User: The target is a DUF7718 family protein from Mycobacteriales.

Target sequence: MDDTNSVSLQFNLWHRDGRLVDFVINVRVLAPGGWTDVERFDCCHGHCHLHADNDETAPRSLYRLDDVDDVARAFRKVEPMADKRARIIRDKGA

Starting nanobody, numbered sequentially: QVQLVESGGGLVQAGGSLRLSCAASGFTYEFYFMHWYRQAPGKEREWVAAISWSSGYTHYADSVKGRFTISRDNAKNTVYLQMNSLKPEDTAVYYCNVGNTIGVPSEDSYWGQGTQVTVSA

The predicted pose of the binder on its target:
């Protein structure tokens, strides 16, 4: 466990008929009251979004989800982005 | 029921290499990641690396990045950790784990029994 600055990624994936159909990735930081979700990537209304600082009023649309396989394609792109976000957040809290 | 079996640990001199294996059975899609953790004597268990089961994307702790490589063989439900340029500080019991959180253990996760890695100066 990193005692100086702890950040984690929490993943929720949903499948239907063997296909990935939805995901949520939460970026979490360890705060005095426990783990706190600070950013997330999710799918909504035909798009994959980033909610920086969990701001519901200004999500960033990242990818359109037009085809049956677009969710899985978006996930493969978003997974490394989430890793990068976690490292950036960890480094700012240092 | 998920069962995880580690193997491949041993004694090696600094600068050497080892390859750990983790065979999984009873795996379900609820657990998207396979992880390696390690625990040195007198220390807390530490996250080392993770690989997504379906996408193959990898995550590494900074202390091992560039030296360790996590990989998978989905046909065998097996994950590997190739450890190169080993240092005495890599000495630990290495654990295989499944879970959906990177960096810390998930609440609903499963662990293997561990395999000892000892790196002599």
């Amino acid at each position: 466990m990193d005692d100086t600055n702890s950040v984690s990624l929490q993943f929720n994936l949903w499948h239907r008929d063997g296909r990935l159909v939805d995901f949520v990735i939460n970026v979490r930081v360890l705060a005095p009251g426990g783990w706190t979700d600070v950013e997330r990537f999710d799918c909504c209304h035909g798009h994959c979004h980033l909610h920086a600082d969990n701001d519901e009023t200004a999500p960033r649309s990242l990818y359109r989800l037009d085809d049956v396989d677009d969710v899985a394609r978006a996930f493969r792109k978003v997974e490394p982005m989430a890793d990068k976000r976690a490292r950036i957040i960890r480094d700012k809290g240092a | 029921q998920v069962q995880l079996v580690e193997s491949g640990g041993g004694l090696v001199q600094a600068g050497g290499s080892l390859r750990l294996s983790c065979a999984a059975s009873g795996f379900t899609y609820e657990f998207y990641f396979m992880h390696w953790y390690r625990q040195a004597p007198g220390k807390e268990r530490e996250w080392v690396a993770a690989i997504s089961w379906s996408s193959g994307y990898t995550h590494y702790a900074d202390s091992v990045k560039g030296r360790f490589t996590i990989s998978r063989d989905n046909a065998k439900n097996t994950v590997y950790l190739q450890m190169n340029s080993l240092k005495p500080e890599d000495t630990a019991v290495y654990y295989c784990n499944v879970g959906n959180t990177i960096g810390v253990p998930s609440e609903d996760s499963y662990w293997g029994q561990g395999t000892q890695v000892t790196v002599s100066a």

Advisor: All structures and binding effects discussed here are computed predictions, not experimental observations.

User: The first step is H59F+T101L. Nanobody H59, in CDR2, lies against target E79 and D83 and hydrogen-bonds to both, while T101, in CDR3, grazes target S8, L9 and Q10. What happens?

Advisor: The predicted effect is strongly negative, so the starting design remains the current lead. The variant has no reliable pose. Phenylalanine cannot reproduce histidine's hydrogen bonds to the acidic pair, a plausible cost, though T101L may contribute.

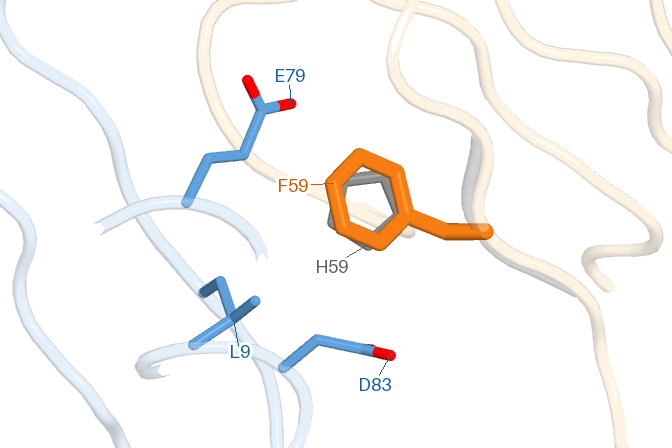
H59F laid onto the earlier pose near target L9, E79 and D83, with the old side chain gray, the new one orange and target residues blue. Here and below, any dashes link polar atoms that lie close in one sampled model; the description keeps to bonds found in a majority of the models.

User: What about E30D+T101I? E30, in CDR1, has no steady contact, and T101 only brushes the target's S8 to Q10 strand.

Advisor: This is expected to be a weaker binder, and its placement is uncertain. Neither original residue makes much contact, so the contacts do not explain the loss.

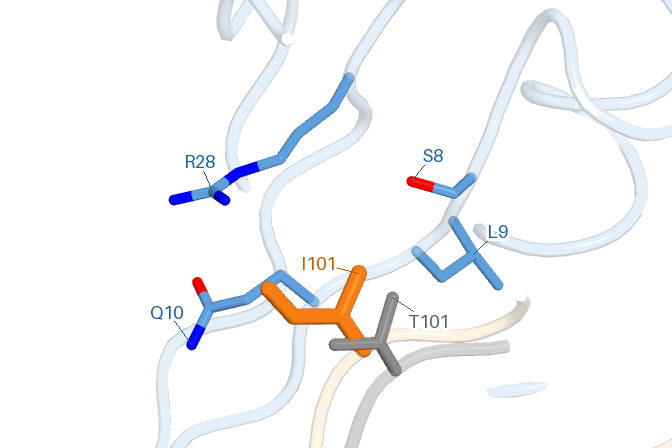
T101I beside target S8, L9, Q10 and R28.

User: And S55D+I102L? S55, in CDR2, hydrogen-bonds to target E79. I102, in CDR3, rests on target L9 and F11 and forms a backbone hydrogen bond with L9.

Advisor: Predicted affinity decreases sharply, and no dependable pose emerges. Aspartate would put a negative charge beside E79, and leucine's different branching might disturb the fit along the strand. Either could be responsible.

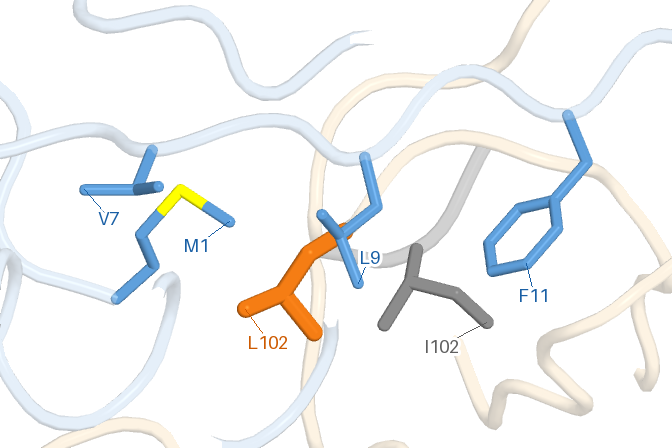
I102L among target M1, V7, L9 and F11.

User: How does Y32M+T101P fare? Y32, in CDR1, leans on target L13, and T101 skims the strand.

Advisor: It is predicted to be very damaging, leaving the binding mode unresolved. Proline restricts the backbone between nanobody N100 and I102, which both form backbone hydrogen bonds with the target strand. That may spoil the pairing, but the methionine's share is unknown.

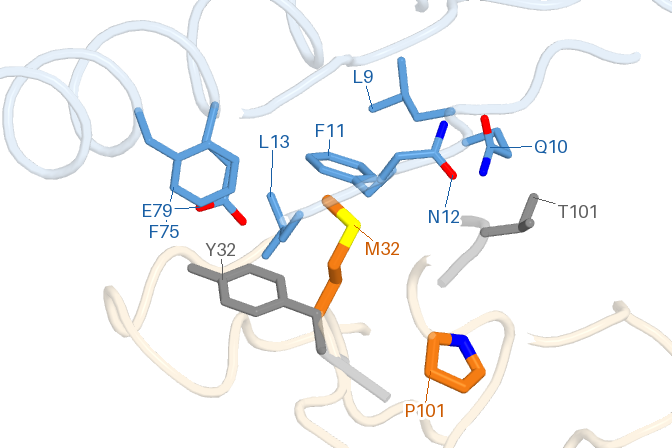
Y32M+T101P on the earlier pose, near target L9, Q10, F11 and L13.

User: Next is Y32L+S52R. Y32 contacts target L13, and S52, in CDR2, lightly touches target E79.

Advisor: The pair is predicted to be tolerated, with about the same result, and is not carried forward. L32 reaches target F11 as well as L13. R52 lies against target F75 and E79 and forms a salt bridge with the latter, while T101 settles against target Q10. However, S55 loses its hydrogen bond to E79, so gains and losses may cancel.

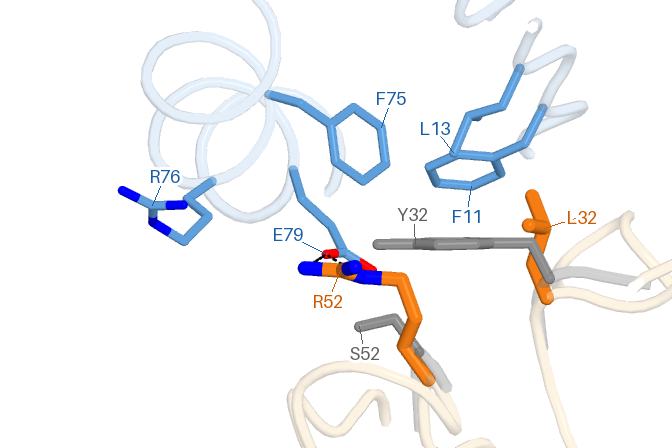
Y32L+S52R with target F11, L13, F75 and E79.

User: What does Y32N+E107A do? Y32 sits against target L13, and E107, in CDR3, has no lasting contact.

Advisor: Predicted affinity increases, and this becomes the current lead. N32 still touches L13, and A107 stays clear of the target, so the contacts offer no clear explanation. Removing a negative charge might help against an acidic target, but the two replacements are not separated.

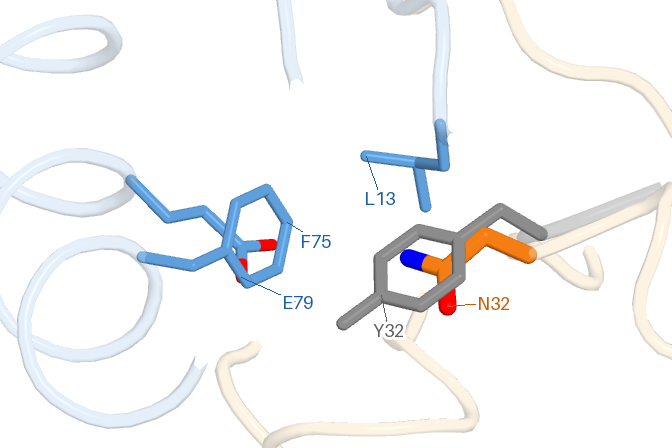
Y32N near target L13, F75 and E79.

User: On that background, what about H59F+G103N? H59 now hydrogen-bonds to target E79 and rests on D83. G103, in CDR3, grazes target N5.

Advisor: This is expected to be a much weaker binder, with no trustworthy pose. Both variants containing H59F fare badly, which suggests that the acidic patch needs a polar partner. Losing glycine's flexibility could also matter.

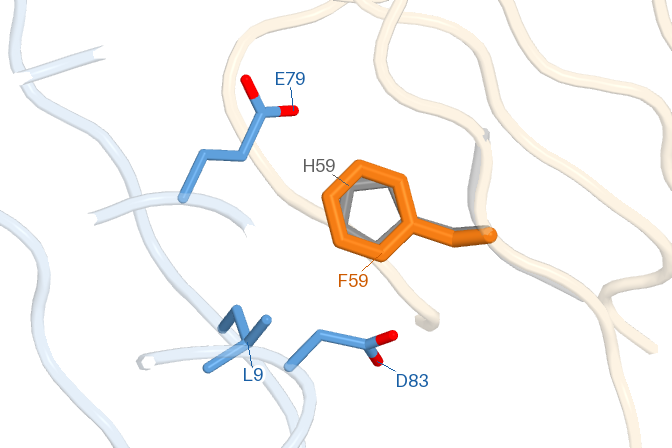
H59F on the earlier pose, beside target L9, E79 and D83.

User: And S55L+Y57R? S55 hydrogen-bonds to target E79. Y57, also in CDR2, covers target E79, P80 and D83 and hydrogen-bonds to D83.

Advisor: The predicted effect is heavily negative, and the complex cannot be modelled with confidence. Arginine might seem suited to an acidic helix, but the pair removes both a hydroxyl bonded to E79 and a ring lying along the helix, which probably outweighs any attraction.

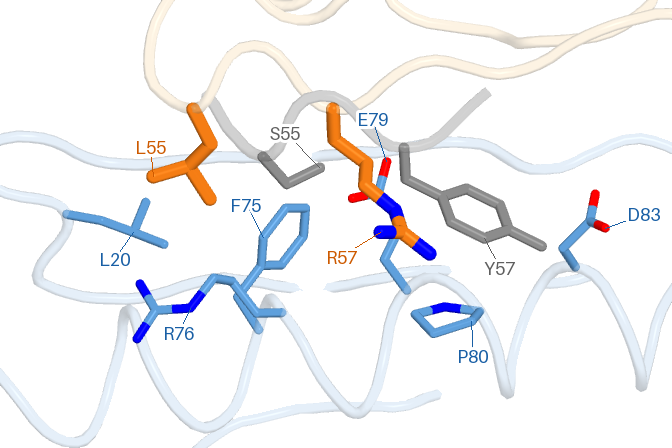
S55L+Y57R near target F75, R76, E79, P80 and D83.

User: What happens with F33K+S52Y? F33, in CDR1, contacts target F11 and E79, while S52 brushes target F75 and E79.

Advisor: Predicted affinity falls steeply, with no settled pose. F33 spans the target's strand and helix, and a charged lysine is probably a poor substitute against F11. A rigid tyrosine at 52 may also crowd the site.

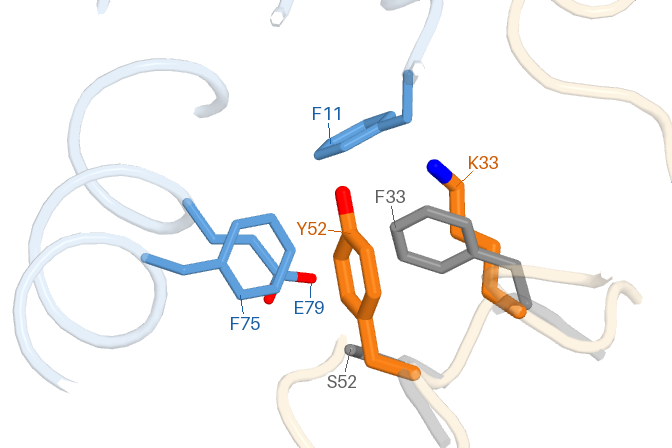
F33K+S52Y on the earlier pose, near target F11, F75 and E79.

User: Then Y57L+G103S? Y57 lies along target E79, P80 and D83, bonding to D83, and G103 just reaches target N5.

Advisor: These replacements are predicted to be highly damaging, and the placement is unreliable. Leucine lacks tyrosine's flat face and hydroxyl, while serine may restrict the CDR3 turn. The blame cannot be divided.

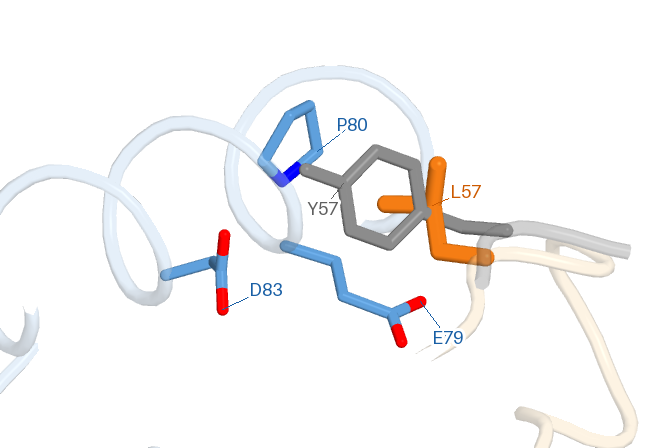
Y57L against target E79, P80 and D83.

User: How about F33V+S52R? F33 rests against target F11 and E79, and S52 has slight contact with target F75 and E79.

Advisor: A far weaker binder is expected, without a convincing pose. S52R is tolerated alongside Y32L, so suspicion falls on valine being too short to replace the ring. The background differs, though, which limits the comparison.

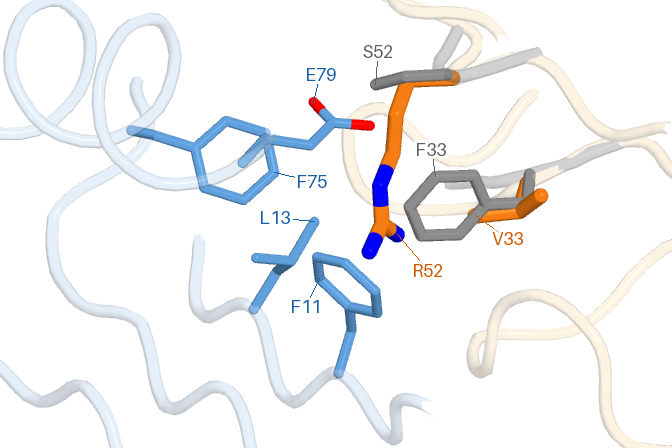
F33V+S52R on the earlier pose, near target F11, L13, F75 and E79.

User: What of N100R+T101I? N100, in CDR3, shares a backbone hydrogen bond with target F11, and T101 skims target S8 to Q10.

Advisor: Predicted affinity decreases greatly, and the binding mode is uncertain. Arginine could in principle keep the backbone bond, but its bulk may hinder strand pairing. T101I also appears in an earlier losing pair, so it remains a suspect.

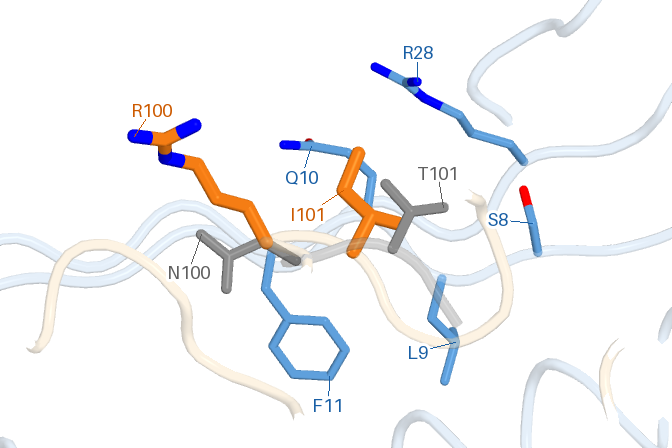
N100R+T101I on the earlier pose, along target S8, L9, Q10 and F11.

User: And N32P+Y57V? N32 touches target L13. Y57 contacts target E79, P80 and D83, with a hydrogen bond to D83.

Advisor: The predicted effect is negative. P32 keeps the L13 contact, and N100 gains a hydrogen bond to the backbone of target F11. V57 still meets E79 and P80 but loses D83 entirely, a likely cost, although proline could also strain CDR1.

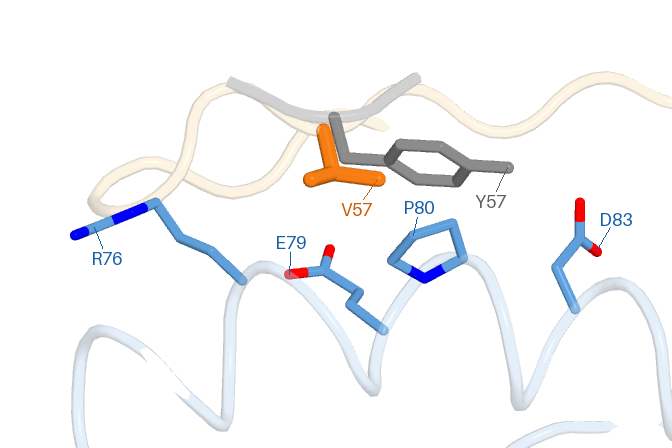
Y57V beside target R76, E79, P80 and D83.

User: What about Y57I+V104P? Y57 has those same helix contacts, and V104, in CDR3, sits against target W35.

Advisor: The combination is predicted to be severely damaging, and no pose is dependable. Isoleucine cannot hydrogen-bond to D83 through its side chain, and proline might bend CDR3 away from W35.

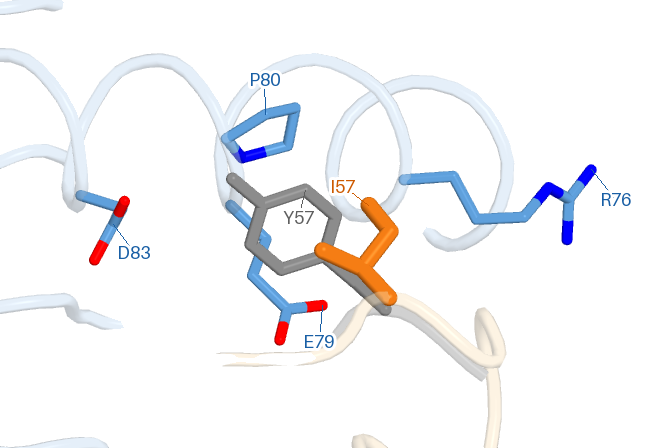
Y57I near target R76, E79, P80 and D83.

User: How does S55W+I102L do? S55 bonds to target E79, while I102 pairs with the backbone of target L9 and nestles against L9 and F11.

Advisor: It is expected to be a much weaker binder, with its position unresolved. Tryptophan may be too large for the serine's place. I102L is now in two strongly unfavorable pairs, but both also alter S55, so its own effect is unknown.

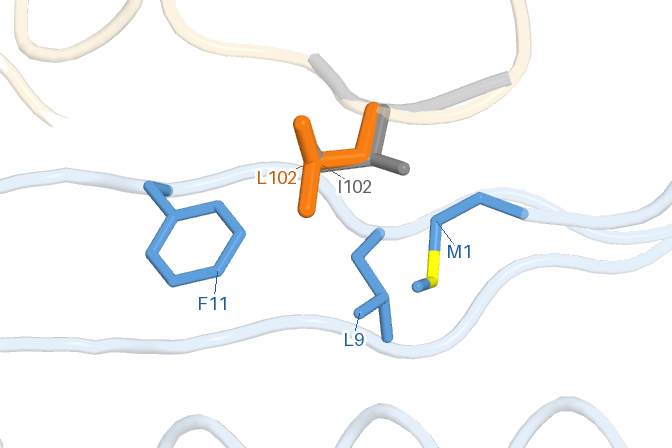
I102L beside target M1, L9 and F11.

User: And F33Y+N100D? F33 lies on target F11 and E79, and N100 makes its backbone bond with F11.

Advisor: The predicted effect is strongly negative, with no credible pose. Although both replacements look conservative, the added hydroxyl may not fit between strand and helix, and aspartate may dislike the nonpolar surroundings of F11.

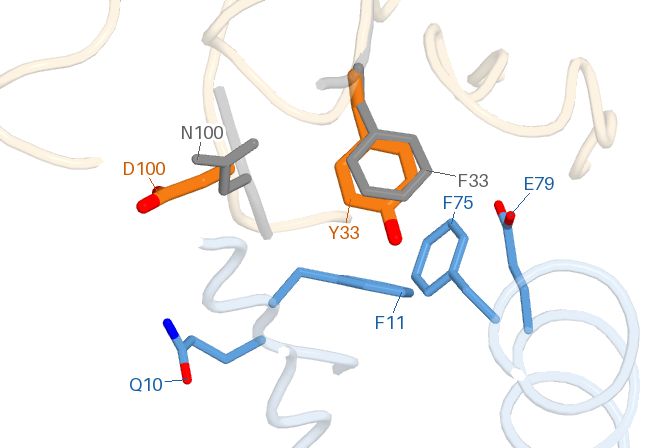
F33Y+N100D on the earlier pose, near target Q10, F11, F75 and E79.

User: What does W53R+S55T do? W53, in CDR2, makes no steady contact, and S55 hydrogen-bonds to target E79.

Advisor: It is predicted to be advantageous and becomes the current lead. T55 keeps the E79 bond and adds contact with target F75 and R76, while G103 gains a backbone hydrogen bond to target N5. Threonine plausibly suits the site by retaining the hydroxyl and adding only a methyl. R53 has no steady contact, but its charge could contribute, so neither replacement earns sole credit.

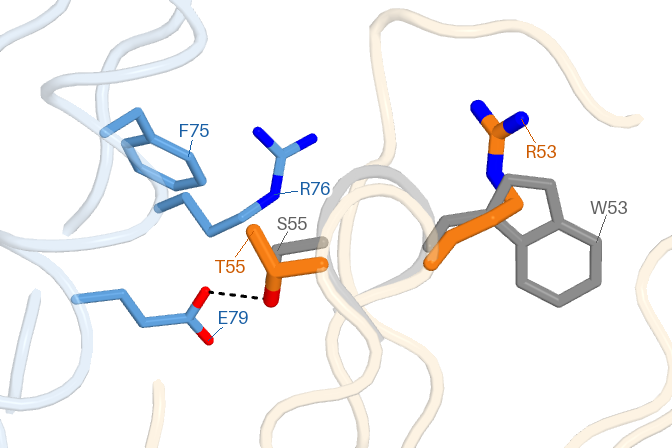
W53R+S55T near target F75, R76 and E79.

User: From there, what about S52R+Y57N? S52 now hydrogen-bonds to target E79, and Y57 still covers target E79, P80 and D83, bonding to D83.

Advisor: Predicted affinity drops sharply, and the pose is uncertain. Asparagine is polar but probably too short to stand in for tyrosine, and arginine may disrupt the hydrogen bonds gathered around E79.

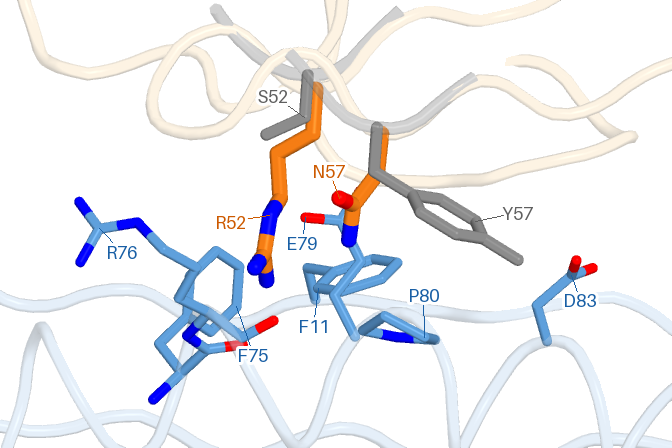
S52R+Y57N on the earlier pose, near target F75, E79, P80 and D83.

User: And N32H+F33L? N32 contacts target L13, and F33 contacts target F11 and E79.

Advisor: This is expected to be a weaker binder, so it is not kept. H32 touches target F11, L13 and F75 and hydrogen-bonds to E79, whereas L33 retains only F11. I102 gains a backbone hydrogen bond to target S8, but G103 loses its bond to N5. The additions apparently fail to compensate, perhaps because the ring at 33 is missing.

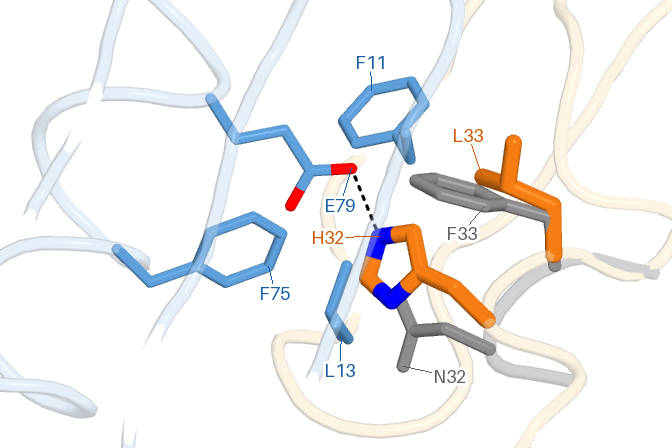
N32H+F33L with target F11, L13, F75 and E79.

User: Which design is best overall?

Advisor: The one carrying Y32N+W53R+S55T+E107A. It is expected to be a much stronger binder than the starting nanobody, although its modelled interface is only moderately confident.

Final sequence: QVQLVESGGGLVQAGGSLRLSCAASGFTYEFNFMHWYRQAPGKEREWVAAISRSTGYTHYADSVKGRFTISRDNAKNTVYLQMNSLKPEDTAVYYCNVGNTIGVPSADSYWGQGTQVTVSA

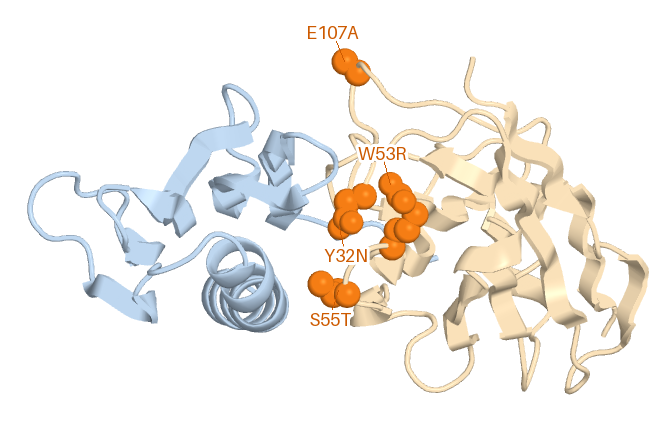
The final complex, with the target pale blue, the nanobody pale orange and side chains that differ from the start as orange spheres.

User: What does this target want from a binder?

Advisor: The predictions favor a grip on two surfaces. On the target's helix, E79 takes hydrogen bonds from nanobody S52, T55 and H59. A small hydroxyl-bearing residue suits position 55, and histidine suits 59. Y57 supplies a ring against P80 and a hydroxyl for D83, and every variant replacing it fares worse.

Along the target's strand, the predictions favor backbone pairing by nanobody N100 and I102 with target F11 and L9. Isoleucine at 102 and valine at 104 provide nonpolar contact, the latter with target W35, while glycine at 103 bonds to target N5. Phenylalanine at 33 links strand and helix. Position 32, beside target L13, is more accommodating and does not need a ring.

The predictions argue against bulky or acidic residues at 55, losing the hydrogen-bonding groups at 57 and 59, replacing F33, and putting proline or other new residues into positions 100 to 104. Because every step changes two residues, these preferences are inferences from pairs.